Nanobody mutations against phenol hydroxylase: questions and answers

The target is phenol hydroxylase from Acinetobacter; the sequence shown may be one domain of it.

Target sequence: MPVVSYQSNYVGQVRDSQDQFNGHQLLFIEWLGHFSIASPIAVLVKPEMTFQNLIDQVLAASSFVNVDDWKNIDWSKVKWTHFKKSMIVELNSSLAQAGISHKSMLTFETPALTGI

Starting nanobody, numbered sequentially along the chain: DVQLVESGGGSVQAGGSLRLSCAASGRSIINFVVAWFRQAPGKEREFVVAISTSSGRTSYADSVKGRFTISVDNAKDTVYLQMNSLKPEDTAVYYCAAVELTPDPYLEFEYWGLGTQVTVSS

In silico complex, binder last:
């Protein structure tokens, strides 16, 4: 059975057929001032993920943990930026509640840490 | 498990076109997100474009929107990047990356190619 006949009924499927990152959105995450790591990282995350879950499940599984400063982060004092605008983060709030959307750039900064 | 090999890079003058290929092997890339990233010397790696191989849903970086088009041929497990109206700023090593779509709450691009050089002269 040819695959072509399956597709022939919709020309515009690329735009409107369905959200096909399986409910995930693309998120770029940068740890500002830590030049020994490739940054930003790119991940697919669900919008209902909380910032606490992002830290514990995404960032803690990333190459960021290989930086000595990682173990010293006080997340209550981290400065968060979304598209270069400062934001107040409630760790139990979801990415969606904070206005984080598809292709967002999220930057966190640890001003007391030196980047080593 | 999945190996990615980029090809089609080269040198072109500004305003020109190139077509990159990302051939996957090992297993089928149906139900993956495949993306292109690029890195110029001394700069951070940046996102270019992604496609869902099952649905054809795409997402483009603003800097390439309208000039670049991504597509997939699932019969060949190959993703293509058509690059038109190229600018010197598009000069970089272009990397293909992939991640399998699963129900997990987050996914990280796990498979990476070695890259193909694109050079755009003015």
């Amino acid at each position: 059975m040819p695959v072509v006949s399956y597709q022939s009924n919709y020309v515009g499927q690329v735009r409107d057929s369905q959200d096909q990152f399986n409910g995930h959105q693309l998120l770029f995450i940068e740890w500002l001032g830590h030049f020994s790591i490739a940054s930003p990282i790119a991940v697919l995350v669900k919008p209902e993920m909380t910032f606490q879950n992002l830290i514990d499940q995404v960032l803690a599984a990333s190459s960021f943990v290989n930086v000595d400063d990682w173990k010293n982060i006080d997340w209550s004092k981290v400065k968060w930026t979304h598209f270069k605008k400062s934001m107040i983060v409630e760790l139990n709030s979801s990415l969606a509640q904070a206005g984080i959307s598809h292709k967002s750039m999220l930057t966190f900064e640890t001003p007391a840490l030196t980047g080593i | 498990d999945v190996q990615l090999v980029e090809s089609g890079g080269g040198s072109v003058q500004a305003g020109g076109s190139l077509r990159l290929s990302c051939a996957a092997s090992g297993r089928s890339i149906i139900n993956f997100v495949v993306a292109w990233f690029r890195q110029a010397p001394g700069k951070e790696r940046e996102f270019v474009v992604a496609i869902s191989t099952s649905s054809g849903r795409t997402s483009y970086a603003d800097s390439v929107k309208g000039r670049f088009t991504i597509s997939v041929d699932n019969a060949k497990d190959t993703v293509y990047l058509q690059m038109n109206s190229l600018k010197p700023e598009d000069t970089a090593v272009y990397y293909c990356a992939a991640v399998e779509l699963t129900p997990d709450p987050y996914l990280e691009f796990e498979y990476w190619g070695l890259g193909t050089q694109v050079t755009v002269s003015s």

Everything below, structures and binding effects alike, is computed; nothing here has been measured.

1. Q: V99 sits near the start of CDR3, the nanobody's third binding loop. The mutation V99W swaps a small, branched, nonpolar side chain for the largest aromatic one. Does the extra surface help? A: No, the V99W variant is predicted to weaken binding, so the starting sequence remains the working design. The model cannot place either version on the target with confidence, so there are no reliable contacts to compare. One possible reason is size: tryptophan needs far more room than valine, and this part of the loop may not have it.

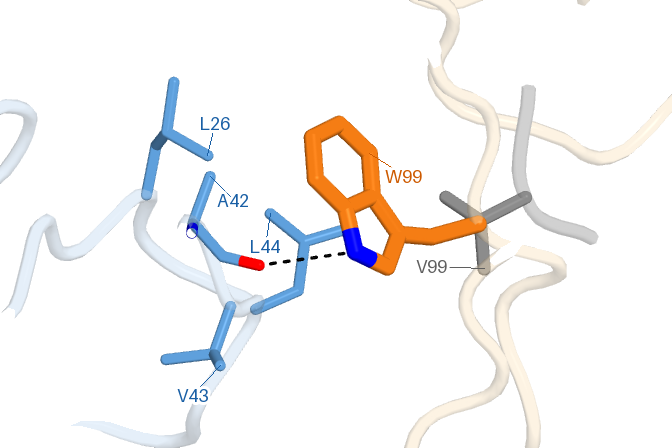
Close-up of V99W, with the old side chain in gray, the new one in orange and the target's residues, including L26, A42, V43 and L44, in blue. Here and below, any dashes link polar atoms that lie close in one sampled model; some don't hold up in repeat predictions, and the text doesn't count them.

2. Q: S52 lies in CDR2, the second binding loop. S52Y replaces a small polar side chain with a long aromatic one that keeps a hydroxyl group. Is this a good place for a tyrosine? A: It appears not to be: S52Y is expected to reduce affinity, and the working design keeps its serine. Neither the serine nor the tyrosine has a dependable modelled position at the interface, so the contacts cannot explain the result. Bulk is again a plausible cause, since the two residues differ most in size.

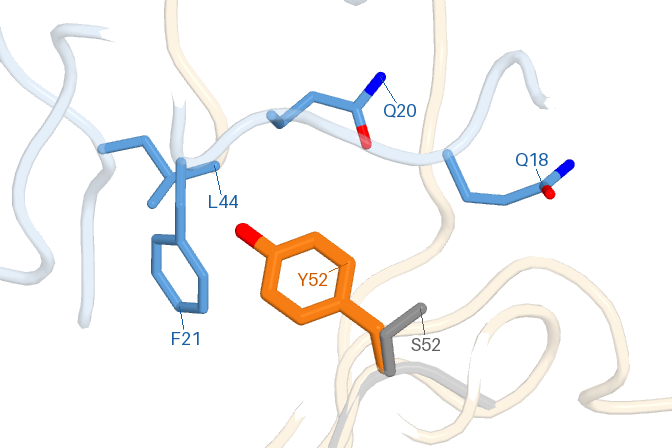
Close-up of S52Y, with the old binder laid onto the new pose and the target residues Q18, Q20, F21 and L44 drawn.

3. Q: D104 is in the middle of CDR3. D104S removes a negative charge and leaves a small, neutral, polar side chain. Does the loop need that charge? A: Predicted affinity is about the same, and the mutation is not carried forward. The working design still has no trustworthy contacts at this position. In the variant, S104 makes a hydrogen bond to the target's H24 through its backbone. Because every amino acid except proline has the same backbone N–H and C=O groups, such a contact need not depend on the side chain, which may be why losing the charge matters so little.

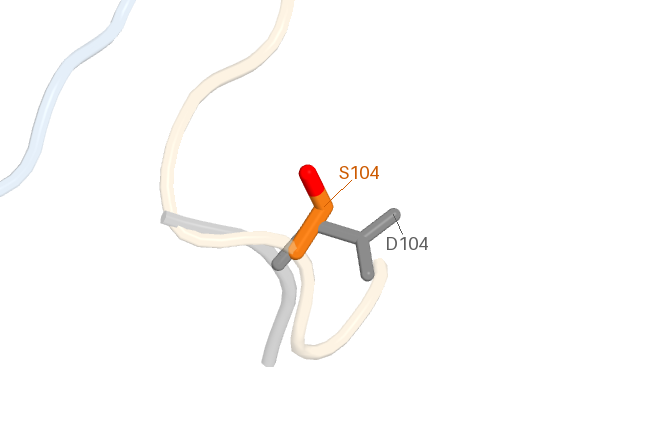
Close-up of D104S; no target residue is close enough to be drawn.

4. Q: Y106, also in CDR3, has a large aromatic side chain with a hydroxyl at its tip. Y106P puts a compact, rigid ring in its place. What happens without the aromatic group? A: Binding is predicted to weaken, and Y106 stays in the working design. No contact can be assigned with confidence before or after the change. The variant loses a broad aromatic surface and gains proline's stiffness, and either could account for the drop; this result alone cannot separate them.

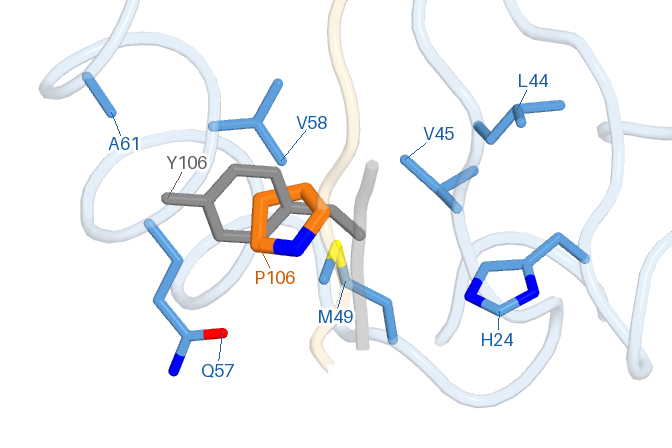
Close-up of Y106P, with the target residues H24, L44, V45, M49, Q57, V58 and A61 drawn.

5. Q: L101 is a nonpolar residue near the beginning of CDR3. L101E turns it into a negatively charged one. Does the position tolerate the charge? A: The model sees no real difference in binding, and the working design keeps L101. The surroundings of both side chains are unresolved, so the contacts offer no explanation. It would be unwise to read this as proof that the position is indifferent to chemistry, because a near-tie without a reliable structure says little.

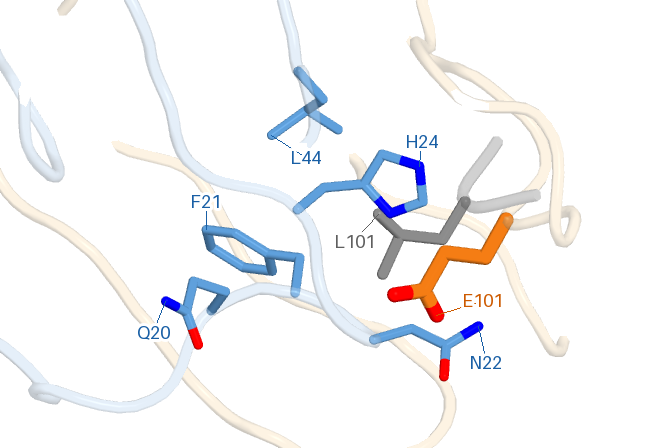
Close-up of L101E, with the target residues Q20, F21, N22, H24 and L44 drawn.

6. Q: P103 is two residues further along CDR3. P103L exchanges a rigid proline for a flexible, larger, nonpolar side chain. Is more greasy surface useful here? A: Predicted affinity decreases, and the working design retains the proline. The modelled interface is too uncertain to show what either residue touches. A tentative reading is that the position has little use for a bulky nonpolar group.

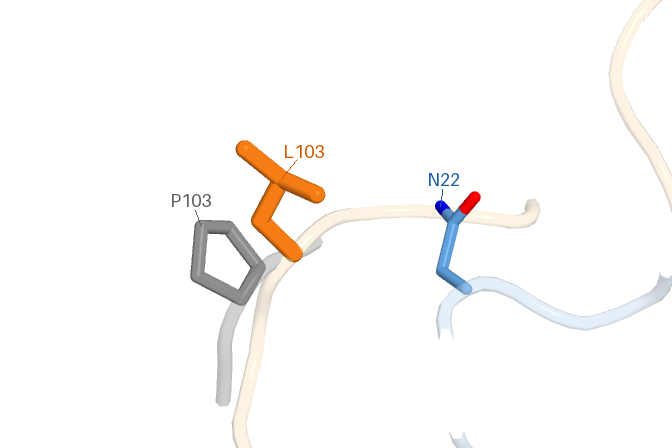
Close-up of P103L, with the target residue N22 drawn.

7. Q: V33 belongs to CDR1, the first binding loop. V33I is a gentle change that adds a single carbon to a side chain that stays branched and nonpolar. Can so small an addition matter? A: It does in the prediction: V33I is expected to reduce affinity, and V33 is kept. With no confident placement for either version, the contacts leave the cause open. Since polarity is unchanged, the added size is the simplest candidate.

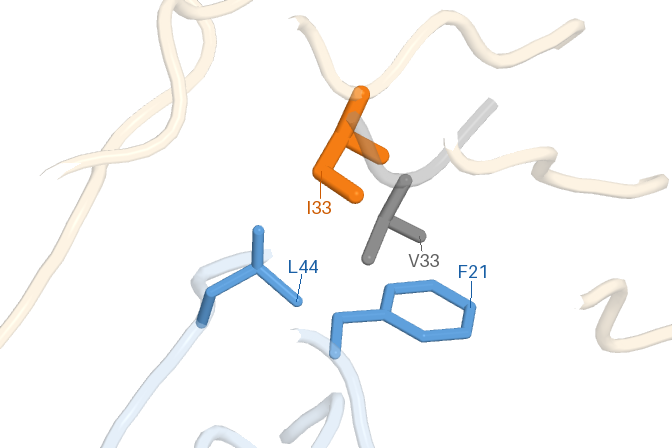
Close-up of V33I, with the target residues F21 and L44 drawn.

8. Q: Back at Y106, the mutation Y106R brings in a side chain that is long, like tyrosine, but flexible and positively charged. Can length stand in for aromaticity? A: Apparently not, as the variant is predicted to bind less well and the working design keeps Y106. The contacts remain unresolved on both sides of the comparison. Arginine keeps the reach but gives up the flat aromatic ring and adds a charge, so one or both of those differences may be to blame.

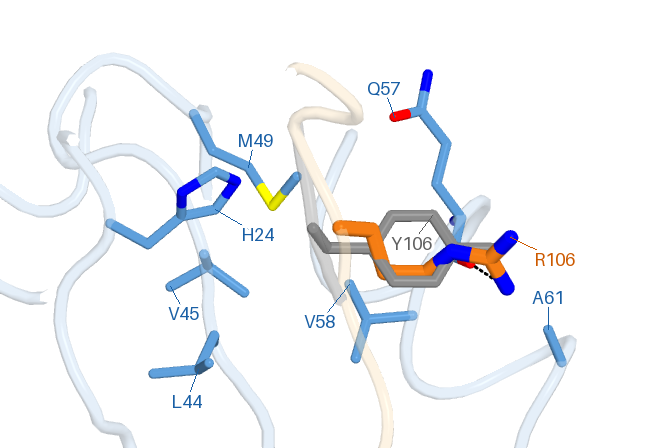
Close-up of Y106R, with the target residues H24, L44, V45, M49, Q57, V58 and A61 drawn.

9. Q: P103 comes up again, this time as P103D, which replaces the proline with a small, negatively charged side chain. Does a polar group do better than a nonpolar one? A: Yes, P103D is predicted to strengthen binding, and it becomes part of the working design. The proline had no dependable contacts, whereas D103 forms a hydrogen bond with N22, in a loop of the target. Aspartate can take part in hydrogen bonds through its side chain and proline's cannot, which plausibly explains the gain and fits the poorer showing of leucine.

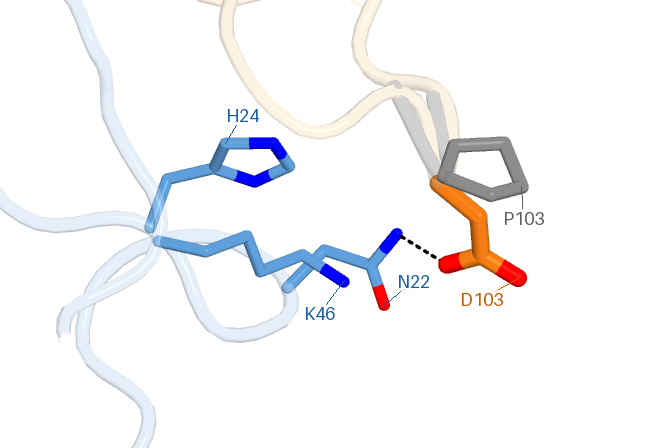
Close-up of P103D, with the target residues N22, H24 and K46 drawn.

10. Q: E108 lies toward the end of CDR3. E108L replaces a negative charge with a nonpolar side chain. Is the charge worth keeping? A: No: predicted affinity increases by a large margin, and the working design now carries L108. The glutamate makes only slight contact with the target's V43, A61 and S62, while the leucine rests firmly against V43, a strand residue. The binder's Y106 also shifts, gaining V43 and giving up V45. The improvement comes despite two losses elsewhere: a salt bridge between the binder's D62 and the target's K103, and a backbone hydrogen bond from the binder's T102 to N22. A nonpolar side chain suits a valine neighbor better than a charged one does, which is the likely reason.

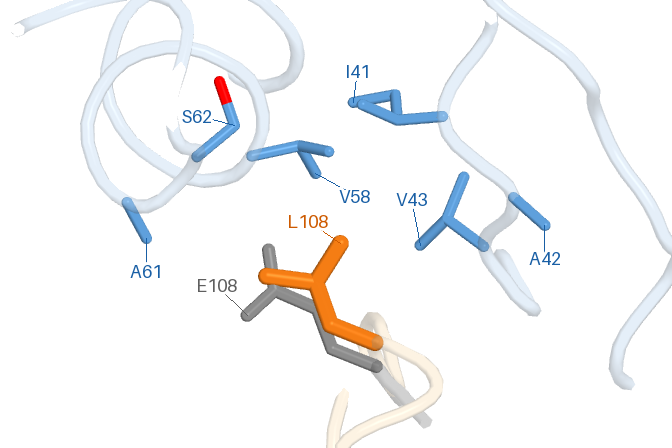
Close-up of E108L, with the target residues I41, A42, V43, V58, A61 and S62 drawn.

11. Q: L101 now has a modelled setting. L101W keeps the position nonpolar but makes it much larger and aromatic. Does it gain from the extra reach? A: Far from it, since the variant is predicted to bind much more weakly, and L101 stays. The leucine lies against F21 and N22 of the target; the tryptophan touches both and adds H24. Meanwhile the binder's R57, in CDR2, loses its contact with Q20. The local contacts alone would not foretell so large a drop. Perhaps the bulky ring disturbs the fit around it, and the lost R57 contact is in keeping with that.

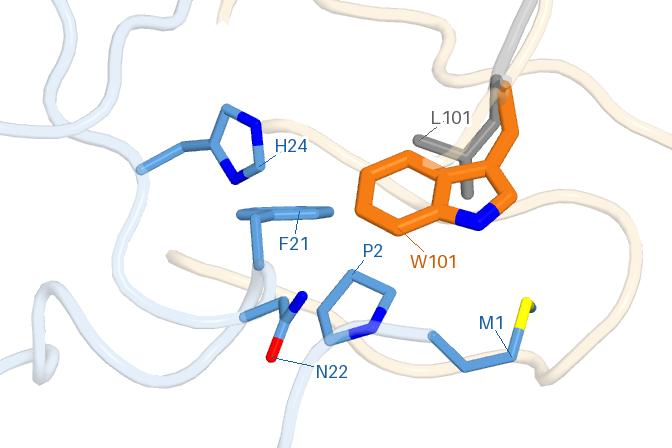
Close-up of L101W, with the old binder laid onto the new pose and the target residues M1, P2, F21, N22 and H24 drawn.

12. Q: What if V33 in CDR1 becomes charged? V33D is close to valine in size but swaps a nonpolar side chain for a negative one. A: This variant is expected to reduce affinity severely, so the working design keeps V33. The valine nestles against the target's F21 and L44, both nonpolar. With aspartate, the model no longer gives a placement that can be trusted. Burying a charge beside nonpolar neighbors is costly, which probably accounts for the result.

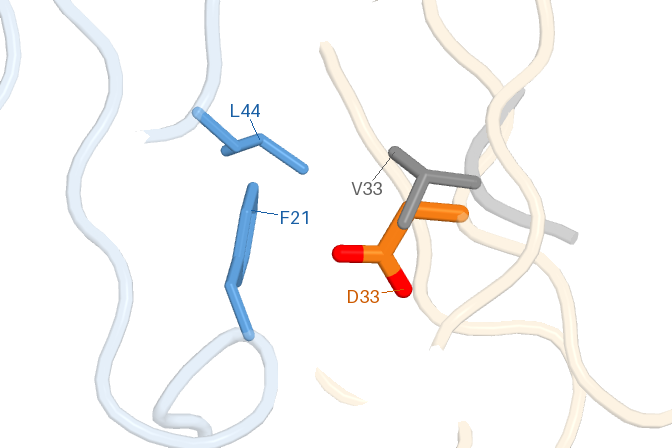
Close-up of V33D, with the target residues F21 and L44 drawn.

13. Q: F109 sits near the end of CDR3. F109L stays nonpolar but trades an aromatic ring for a smaller side chain. Is being greasy enough? A: Not quite, because F109L is predicted to weaken binding, and the phenylalanine remains. F109 contacts L26, A42 and L44, all on strands of the target. L109 keeps A42 and picks up V43 but loses L26 and L44. The variant also shows a backbone-to-backbone hydrogen bond with A42, and the binder's Y106 gains contact with A61, yet neither rescues it. The smaller side chain probably fills this nonpolar patch less well.

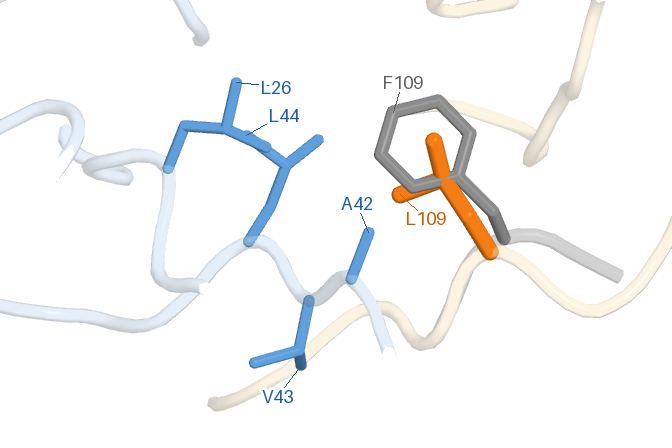
Close-up of F109L, with the target residues L26, A42, V43 and L44 drawn.

14. Q: D104 returns as D104E, which keeps the negative charge and lengthens the side chain. Does the additional length find anything? A: Predicted affinity barely moves, and the working design keeps D104. Both residues make the same backbone hydrogen bond to H24, and the only gain is a contact between the binder's Y106 and A61. As with the serine tried earlier, the contact belongs to the backbone, so it is reasonable that the choice of side chain makes little difference.

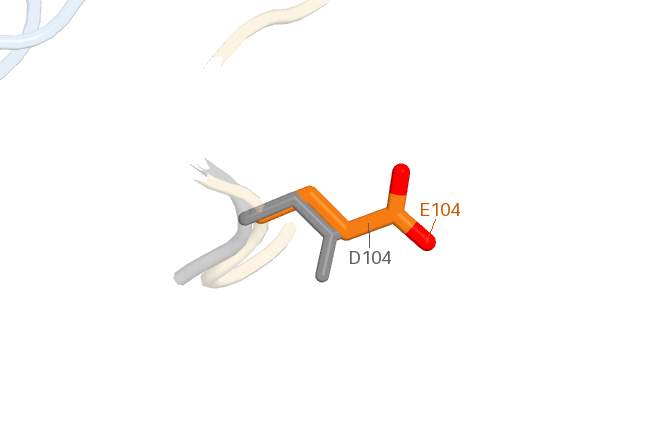
Close-up of D104E; no target residue is close enough to be drawn.

15. Q: F109N puts a smaller, polar amide where the aromatic ring of F109 was. Can the position accept polarity? A: The prediction is a steep loss of binding, and F109 is retained. The contacts with L26, A42 and L44 can no longer be assigned, because the variant has no reliable pose. Asparagine is poorly matched to three nonpolar neighbors, and that mismatch is the probable cause.

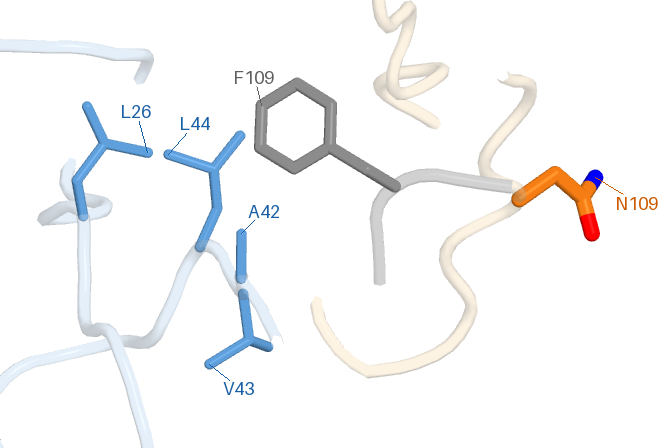
Close-up of F109N, with the variant laid onto the earlier design's pose and the target residues L26, A42, V43 and L44 drawn.

16. Q: Y106T shrinks the tyrosine to a small side chain but retains a hydroxyl. Is the hydroxyl the part that counts? A: It seems not to be enough, as predicted affinity decreases and Y106 stays. The tyrosine reaches V43, M49, Q57 and V58, and its side chain hydrogen-bonds to the backbone of Q57. The threonine holds on to M49 and V58 and gains V45, but loses V43, Q57 and the hydrogen bond. Its smaller size likely leaves part of the surface uncovered.

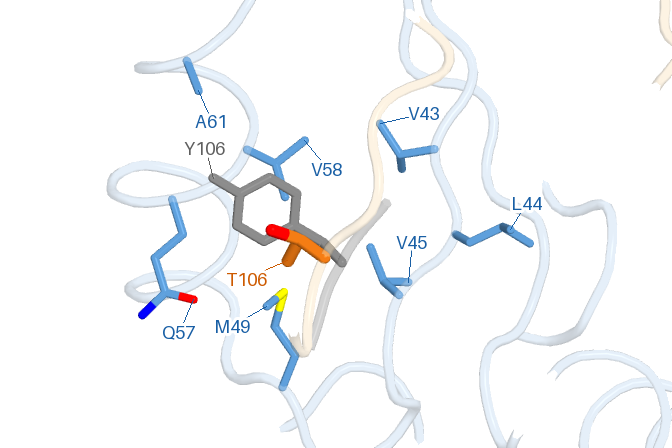
Close-up of Y106T, with the target residues V43, L44, V45, M49, Q57, V58 and A61 drawn.

17. Q: Y106F makes the opposite cut, keeping the aromatic ring and deleting only the hydroxyl. Which matters more, the ring or the hydrogen bond? A: The ring, by this prediction: Y106F is expected to enhance affinity, and it joins the working design. F106 keeps V43, M49, Q57 and V58 and adds A61, while the hydrogen bond to the backbone of Q57 disappears. In mostly nonpolar surroundings, a fully nonpolar ring may simply be more at home than one carrying a hydroxyl.

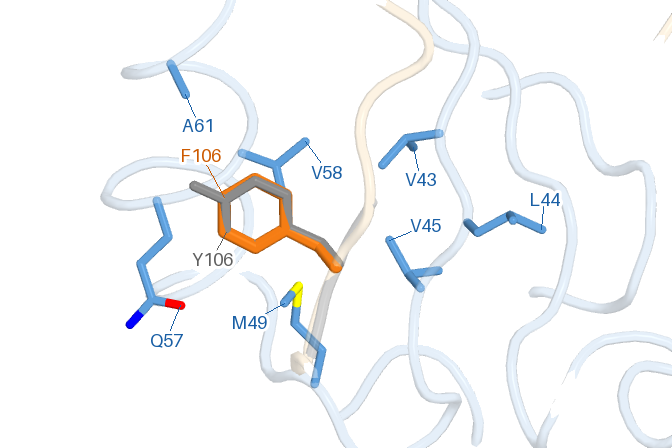
Close-up of Y106F, with the target residues V43, L44, V45, M49, Q57, V58 and A61 drawn.

The best design overall is this last working design, which carries P103D, E108L and Y106F. Its predicted binding is far better than that of the starting nanobody, and its modelled interface is confident.

Final nanobody: DVQLVESGGGSVQAGGSLRLSCAASGRSIINFVVAWFRQAPGKEREFVVAISTSSGRTSYADSVKGRFTISVDNAKDTVYLQMNSLKPEDTAVYYCAAVELTDDPFLLFEYWGLGTQVTVSS

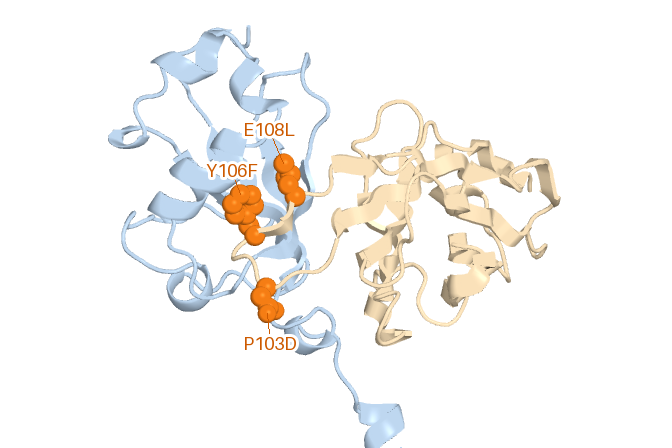
The whole final complex, with the target in pale blue, the binder in pale orange and the side chains that differ from the start shown as orange spheres.

What does this target want from a binder? The predictions favor a nonpolar CDR3 surface set against its strands and the neighboring helix. Position 106 wants a large aromatic side chain, with phenylalanine ahead of tyrosine, and proline, arginine and threonine all falling short. Position 109 also wants phenylalanine; leucine is too small a substitute and asparagine a much worse one. At 108, leucine is strongly preferred to glutamate, though no other nonpolar residue has been tried.

The edges of the site ask for a closer fit. At 33, valine does better than the slightly larger isoleucine and far better than aspartate. At 101, leucine is clearly preferred to tryptophan, while the near-tie with glutamate comes from a stage without a reliable structure and deserves little weight. Bulk also looks unwelcome at 52 and 99, where tyrosine and tryptophan do worse, though the reasons there are unclear.

Polar chemistry has its place near the target's loops. Aspartate at 103 can bond with N22 and is preferred to proline and leucine. At 104, aspartate, serine and glutamate are nearly interchangeable, consistent with a contact made through the backbone.

The predictions therefore favor avoiding charge against the nonpolar patch, avoiding oversized side chains where the fit is already close, and not assuming that another contact or hydrogen bond means tighter binding.